Scientist: The target is a bacterial acyl-CoA thioesterase, with this sequence: MDAKTCNESRVVRTGRIFPNDVNNHNTLFGGKLMSDMDMVASISAVRHARKEVVTASTDSVDFLSPITQQDSVCIESFVTYTGTSSMEVFVKVIAENLLTGNRKIAATAFLTFVALDDDGKPTKVPGIIPETEEEKKLFETGKDRAEKRKEHRKSSKELASYFTTEKPWE

The starting design is an 80-residue minibinder: GDDDFDDDDDFDPEAVLANFKRYFRYYANNGDNGEYPFKYYFRFLYYNFDKDDLIELLIELFKENPSFYYLFLYLLLERQ

Predicted structure:
Amino acid sequence: MDAKTCNESRVVRTGRIFPNDVNNHNTLFGGKLMSDMDMVASISAVRHARKEVVTASTDSVDFLSPITQQDSVCIESFVTYTGTSSMEVFVKVIAENLLTGNRKIAATAFLTFVALDDDGKPTKVPGIIPETEEEKKLFETGKDRAEKRKEHRKSSKELASYFTTEKPWE
Amino acid sequence: GDDDFDDDDDFDPEAVLANFKRYFRYYANNGDNGEYPFKYYFRFLYYNFDKDDLIELLIELFKENPSFYYLFLYLLLERQ
Repeated sequence: MDAKTCNESRVVRTGRIFPNDVNNHNTLFGGKLMSDMDMVASISAVRHARKEVVTASTDSVDFLSPITQQDSVCIESFVTYTGTSSMEVFVKVIAENLLTGNRKIAATAFLTFVALDDDGKPTKVPGIIPETEEEKKLFETGKDRAEKRKEHRKSSKELASYFTTEKPWE
Repeated sequence: GDDDFDDDDDFDPEAVLANFKRYFRYYANNGDNGEYPFKYYFRFLYYNFDKDDLIELLIELFKENPSFYYLFLYLLLERQ
């Protein structure tokens, strides 16, 4: 299975903010932004694997600046690191105020997807060939991020083993 | 269940289930249920989890939002 470049999975989507997507303070609901990032990132994962995917992790999301109704949003994603069936997708969200032209990084994320065969079983994916300096850095640090995710899952399971399932009101 | 991770793989089946629940509830509240690829989540869940537990989960989700009744049919059909 031949490796693929990060650019082969690159997705860019631009859109405007609709009134129903903002709260009473004129800022985009975080749930809507998460949904948009997952949808765009899933396309990157499918392009890389040429298999259907499911989202396995969204723990590495940073909301850096609010997005307002006057902004346009540009969501960029590409696969940065792979396991056997897993793909890490980096997502960068740029907000641009349409009236002033001011731009800001509104959010970044690392989402993890699993490629599936027709029966829903995890299946092998191609490796990654980074080309730009940003891509090389993301690839080189990818194993560290994956190990931290494994450590976090392991710690959460260990902590959860001390929690009771007994209902305190009974 | 959770102990089945490949050392070279970066996922937890329970995390996939949590994401399924979150997206199912999100789209139930926002009316966009046909666009998201739920059938691939159903296939993964069917492969990785006990079928009786999945049926119980789907009944719980249906009680939260009955308009998603047809999604339960995907689970039954994928068993074929």

How does it sit?

Colleague: All structures and outcomes here are computed predictions, with nothing measured in an assay. The binder's acidic opening loop lies along target Thr84 to Ser86 and forms salt bridges with target Arg149, Arg153 and Lys157. Its first two helices, rich in aromatic residues, cover the target strand around Val54 and Thr55 and the helix carrying Ser35, Asp38 and Met39.

Scientist: What happens with Y23F, in the first helix?

Colleague: It ranks about the same, so the start remains the running best. Without its hydroxyl, the ring loses a hydrogen bond to target Asp38 but still rests against it, and also meets target Thr55. Binder Asn19 loses its bond to the Thr55 backbone. The hydroxyl seems dispensable in this setting.

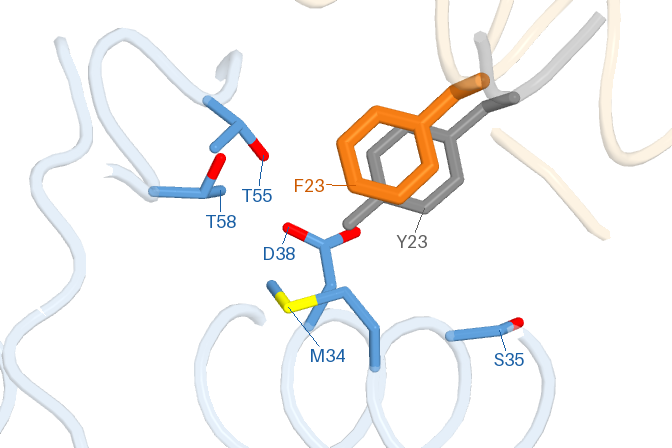
Y23F near target Asp38 and Thr55, with the old side chain gray, the new one orange and target residues blue. These views use one predicted model apiece and draw its polar contacts as dashes; the text follows the consensus of the predictions, so the two can differ.

Scientist: And A15D together with Y40N?

Colleague: Computed binding goes up, and this becomes the running best. In the second helix, binder Tyr40 only leans on target Glu52, whereas Asn40 also hydrogen-bonds to it and to the target Val53 backbone. A compact amide plausibly suits that polar edge. In the first helix, Ala15 grazes target Ala56, and Asp15 also comes just within reach of target Arg153, an opposite charge. Binder Asn19 stops packing on target Thr55. Neither replacement can take the credit alone.

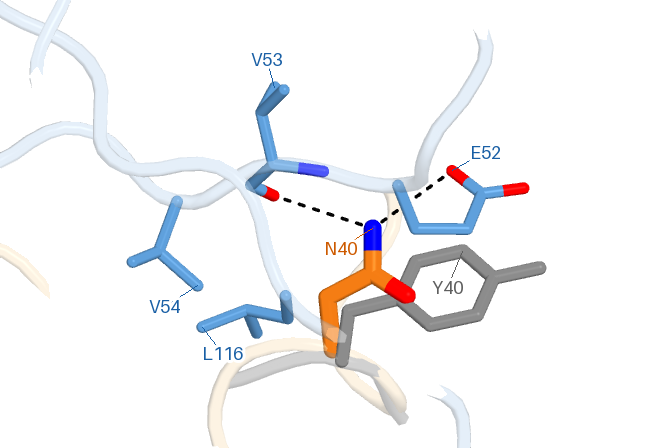
Y40N beside target Glu52, Val53, Val54 and Leu116.

Scientist: What about Y26K, E35K and R43Y?

Colleague: That design ranks far lower and is dropped. Binder Tyr26 rests on target Gly31 and Ser35 beforehand, while binder Glu35 and Arg43 only brush the target. Afterwards the model cannot place the binder reliably, so there are no new contacts to interpret. Losing the ring and adding positive charge are both possible causes.

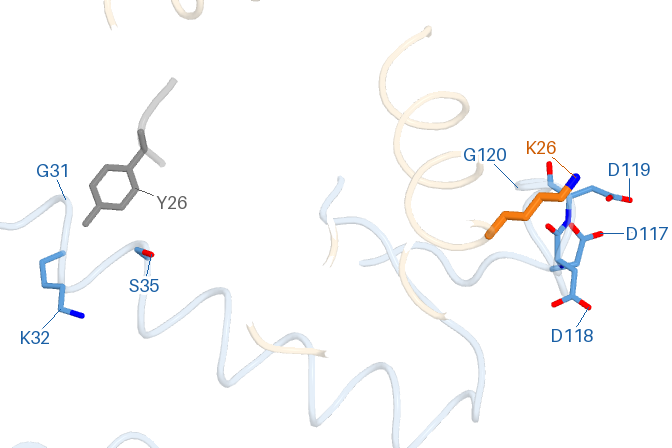
Y26K, with the variant laid onto the earlier pose, showing target Gly31, Lys32 and Ser35.

Scientist: How do D10F, Y36M and R43Y fare?

Colleague: The modelled interaction gets much weaker, again with no trustworthy pose, and the running best stands. Phenylalanine cannot reproduce the salt bridges from binder Asp10 to target Arg149 and Arg153, nor methionine the hydrogen bond from binder Tyr36 to target Asp38. R43Y is shared with the previous design, so it is also suspect, though unproven.

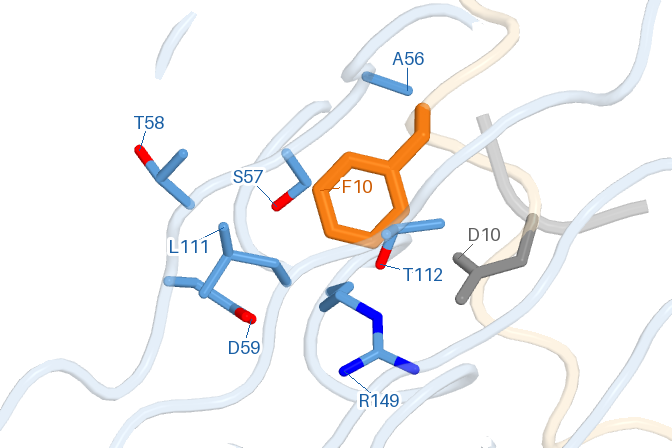
D10F, with the variant laid onto the earlier pose, showing target Ala56 to Asp59 and Arg149.

Scientist: What do D4A and F5Y do, near the start of the chain?

Colleague: The ranking is essentially unchanged, and they are not kept. Neither loop position holds a steady contact before or after, which may explain the indifference.

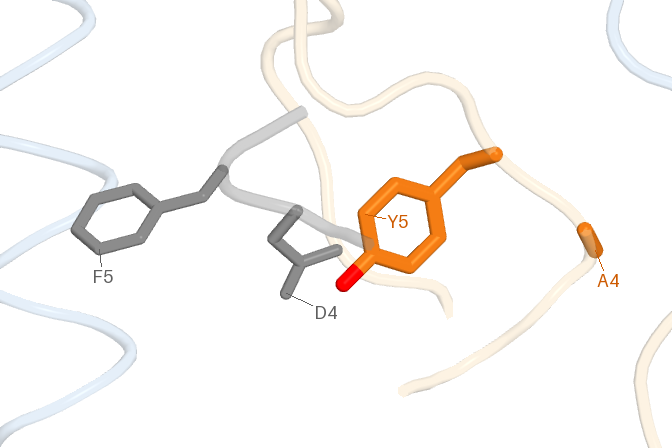
F5Y and D4A, with the old binder laid onto the new pose and no target residue close enough to draw.

Scientist: And P37R, in the second helix?

Colleague: It ranks higher and becomes the running best. The proline has no lasting contact, but arginine forms a salt bridge with target Asp38 and a hydrogen bond with target Thr55. Its neighbours adjust: binder Tyr27 switches its bond from target Ser35 to Asp38, and binder Tyr36 leaves Asp38 and packs on target Glu52. This single replacement earns the credit, probably by bringing a long, positive side chain to an acid. Removing proline may also steady the helix.

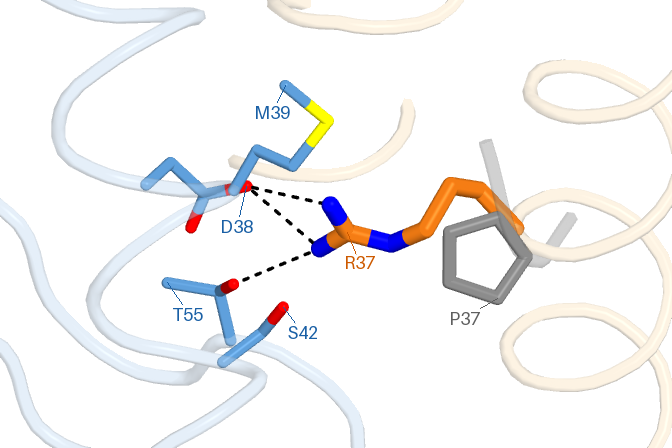
P37R with target Asp38, Met39, Ser42 and Thr55.

Scientist: What comes of D6K, D9L and Y26L?

Colleague: Computed binding goes down, so they are set aside. Binder Asp9 hydrogen-bonds to the backbone of target Thr84 to Ser86 and to the serine side chains. Leucine cannot do that and merely skims target Pro122, while binder Asp10 loses its salt bridge to target Arg149. Leu26 only grazes target Gly31, where tyrosine packs, and position 6 makes no steady contact either way. The disturbed loop is a likely cause, but it is not isolated.

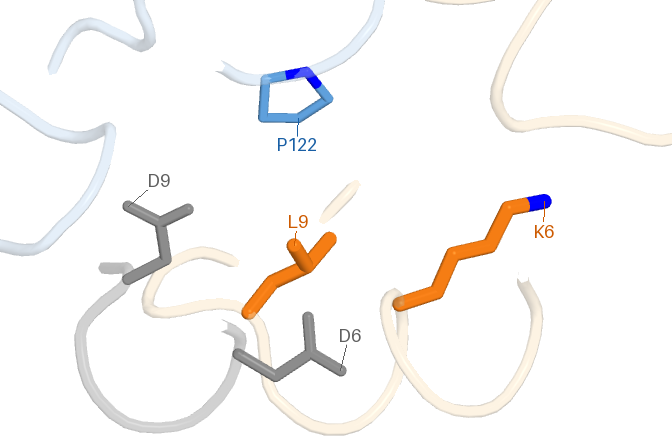
D9L and D6K, with the old binder laid onto the new pose, showing target Pro122.

Scientist: Suppose Y26L is paired with Y36H?

Colleague: The pair ranks worse than the running best and is not kept. Leu26 gives up the contact with target Gly31. His36 retains tyrosine's hydrogen bond to target Glu52 but loses the packing, and binder Tyr27 lets go of target Asp38. The smaller side chains may cover these surfaces less well.

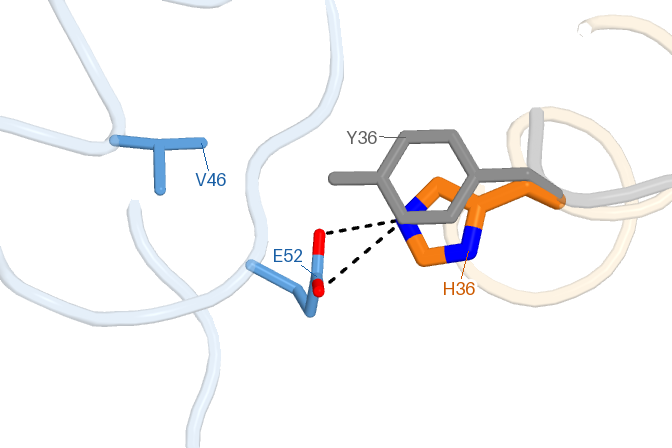
Y36H with target Val46 and Glu52.

Scientist: How about D7E, N19S and N33Y?

Colleague: The modelled interaction gets stronger, and all three enter the running best. In the first helix, Asn19 only packs on target Thr55, while Ser19 adds hydrogen bonds to the backbone of target Thr55 and Ala56. A short hydroxyl side chain may fit closer to the strand. In the second helix, Asn33 hardly reaches target Met39, but Tyr33 lies against it and bonds to target Ser42. Binder Arg37 gains a bond to the target Val53 backbone, and binder Arg22 loses one to target Thr58. Position 7 has no steady contact either way, so positions 19 and 33 are the likelier contributors.

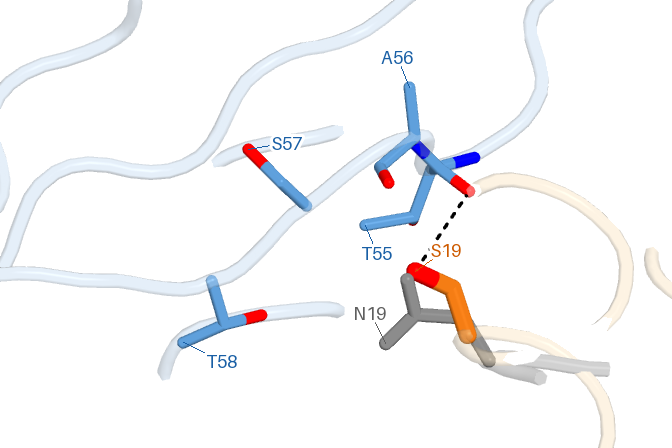
N19S alongside target Thr55, Ala56, Ser57 and Thr58.

Scientist: What do Y26L and Y36H do on this new background?

Colleague: They rank lower, leaving the running best in place. Leu26 keeps tyrosine's contact with target Gly31 but loses target Ser35, and His36 has no stable hold on target Glu52. The pair still leaves each replacement's share unclear.

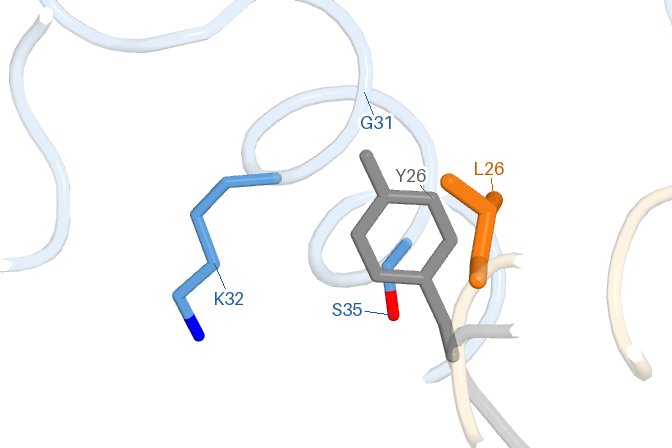
Y26L with target Gly31, Lys32 and Ser35.

Scientist: And G31N with F42L?

Colleague: Predicted binding goes down, and both are dropped. Neither binder position touches the target steadily, before or after, though binder Tyr23 loses its packing on target Met34. The contacts explain little. Altering the glycine between the helices, or shrinking a side chain in the second helix, might disturb the binder's shape.

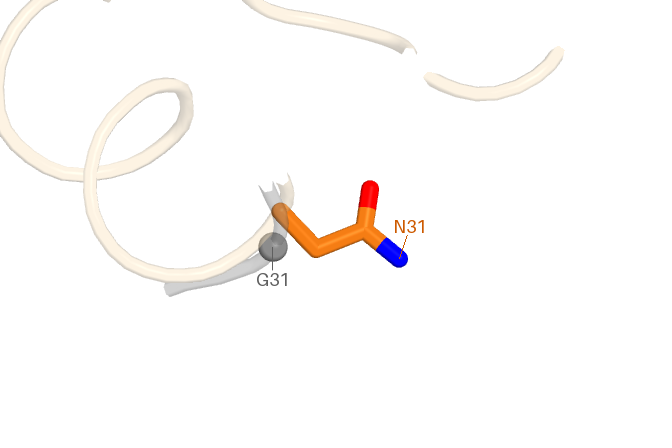
G31N, with no target residue close enough to draw.

Scientist: What happens with Y23M and Y27M?

Colleague: The modelled interaction weakens, so the tyrosines stay. In the running best, binder Tyr23 packs on target Met34, Ser35 and Asp38 and bonds to target Thr58, while binder Tyr27 bonds to Asp38. Neither methionine keeps a steady contact, and binder Tyr33 and Ser19 lose contacts too. Since phenylalanine is tolerated at 23 in the starting design, the ring may be what matters there, although the loss could come from position 27.

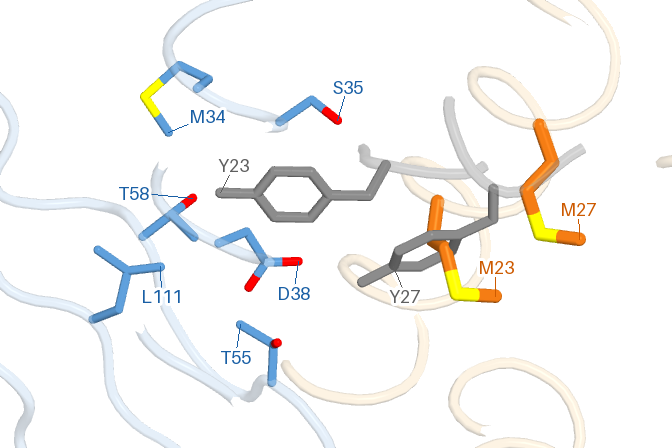
Y23M and Y27M with target Met34, Ser35, Asp38 and Thr58.

Scientist: What about A28P, F49M and L73I?

Colleague: This design ranks worse and is not carried forward. None of these positions has a steady target contact in either form. The acidic loop shifts, with binder Asp10 taking up backbone bonds to target Thr84 and Ser85 that binder Asp9 loses. Proline might distort the first helix, but the contacts do not identify a cause.

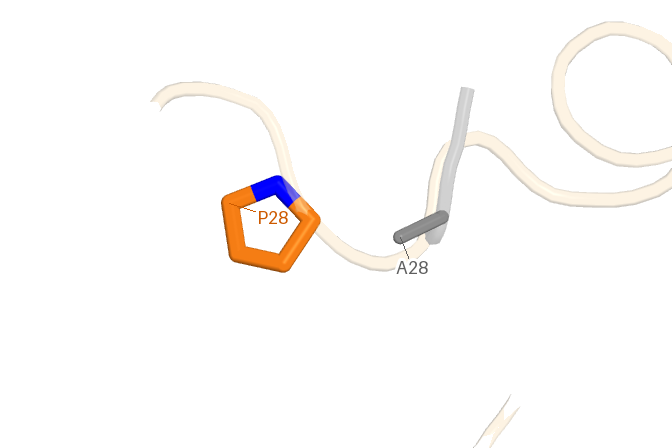
A28P, with no target residue close enough to draw.

Scientist: And Y26L, Y27N and R79N?

Colleague: Computed binding falls, and the running best holds. Leu26 loses target Gly31 and Ser35, and the shorter Asn27 loses target Asp38. Binder Tyr33 picks up a bond to Asp38, but binder Tyr23 loses target Met34 and Thr58. Asn79, in the fourth helix, gives up only a faint touch on target Asp119. Removing neighbouring rings probably loosens the first helix's fit.

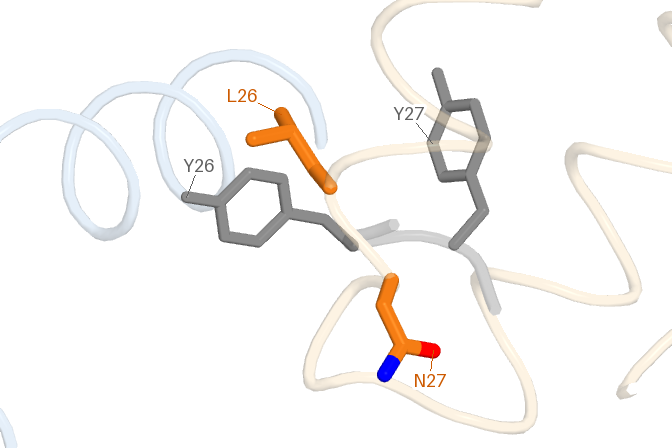
Y26L and Y27N, with the old binder laid onto the new pose and no target residue close enough to draw.

Scientist: What does Y36H do alone?

Colleague: It ranks lower, so tyrosine stays. Histidine both bonds to and packs on target Glu52, as tyrosine does, so the local contacts do not explain the drop. Farther away, binder Asp15 loses its salt bridge to target Arg153 and binder Tyr23 loses target Met34, suggesting a shift in seating. Y36H could therefore account for the earlier paired losses without Y26L being to blame.

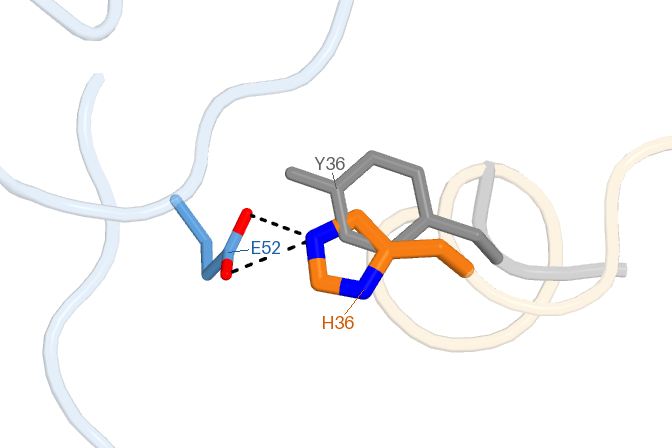
Y36H beside target Glu52.

Scientist: Which design is best overall?

Colleague: The one carrying D7E, A15D, N19S, N33Y, P37R and Y40N. It ranks far better than the start, with a confidently predicted interface: GDDDFDEDDDFDPEDVLASFKRYFRYYANNGDYGEYRFKNYFRFLYYNFDKDDLIELLIELFKENPSFYYLFLYLLLERQ

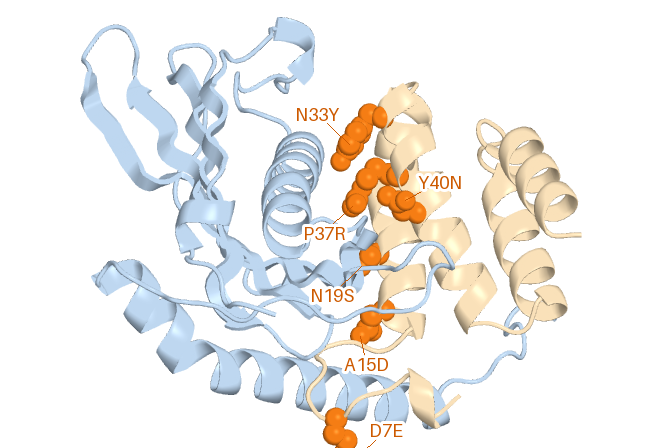
The final complex, with the target pale blue, the binder pale orange and side chains that differ from the start as orange spheres.

Scientist: So what does this target want from a binder?

Colleague: The predictions favor acids at binder positions 9, 10, 12 and 15, facing the target's Thr84 to Ser86 stretch and its basic helix. Along the target's Glu52 to Ala56 stretch, they favor compact polar residues, Ser19 and Asn40. Binder Arg37, paired with target Asp38, is the clearest individual gain. Tyrosines at binder positions 23, 26, 27 and 33 cover the target helix from Gly31 to Ser42, and binder Tyr36 is preferred over histidine at target Glu52. Binder Phe11, Val16, Tyr41, Phe44 and Tyr47 pack around target Val54, Val114, Leu116 and Pro122, though no design tests them.

Judging mostly from combined replacements, the predictions disfavor hydrophobic residues at binder positions 9 and 10, and trading the interface rings for smaller or more flexible side chains. They also suggest caution with tyrosine at 43, and with changes away from the interface that could alter the binder's fold.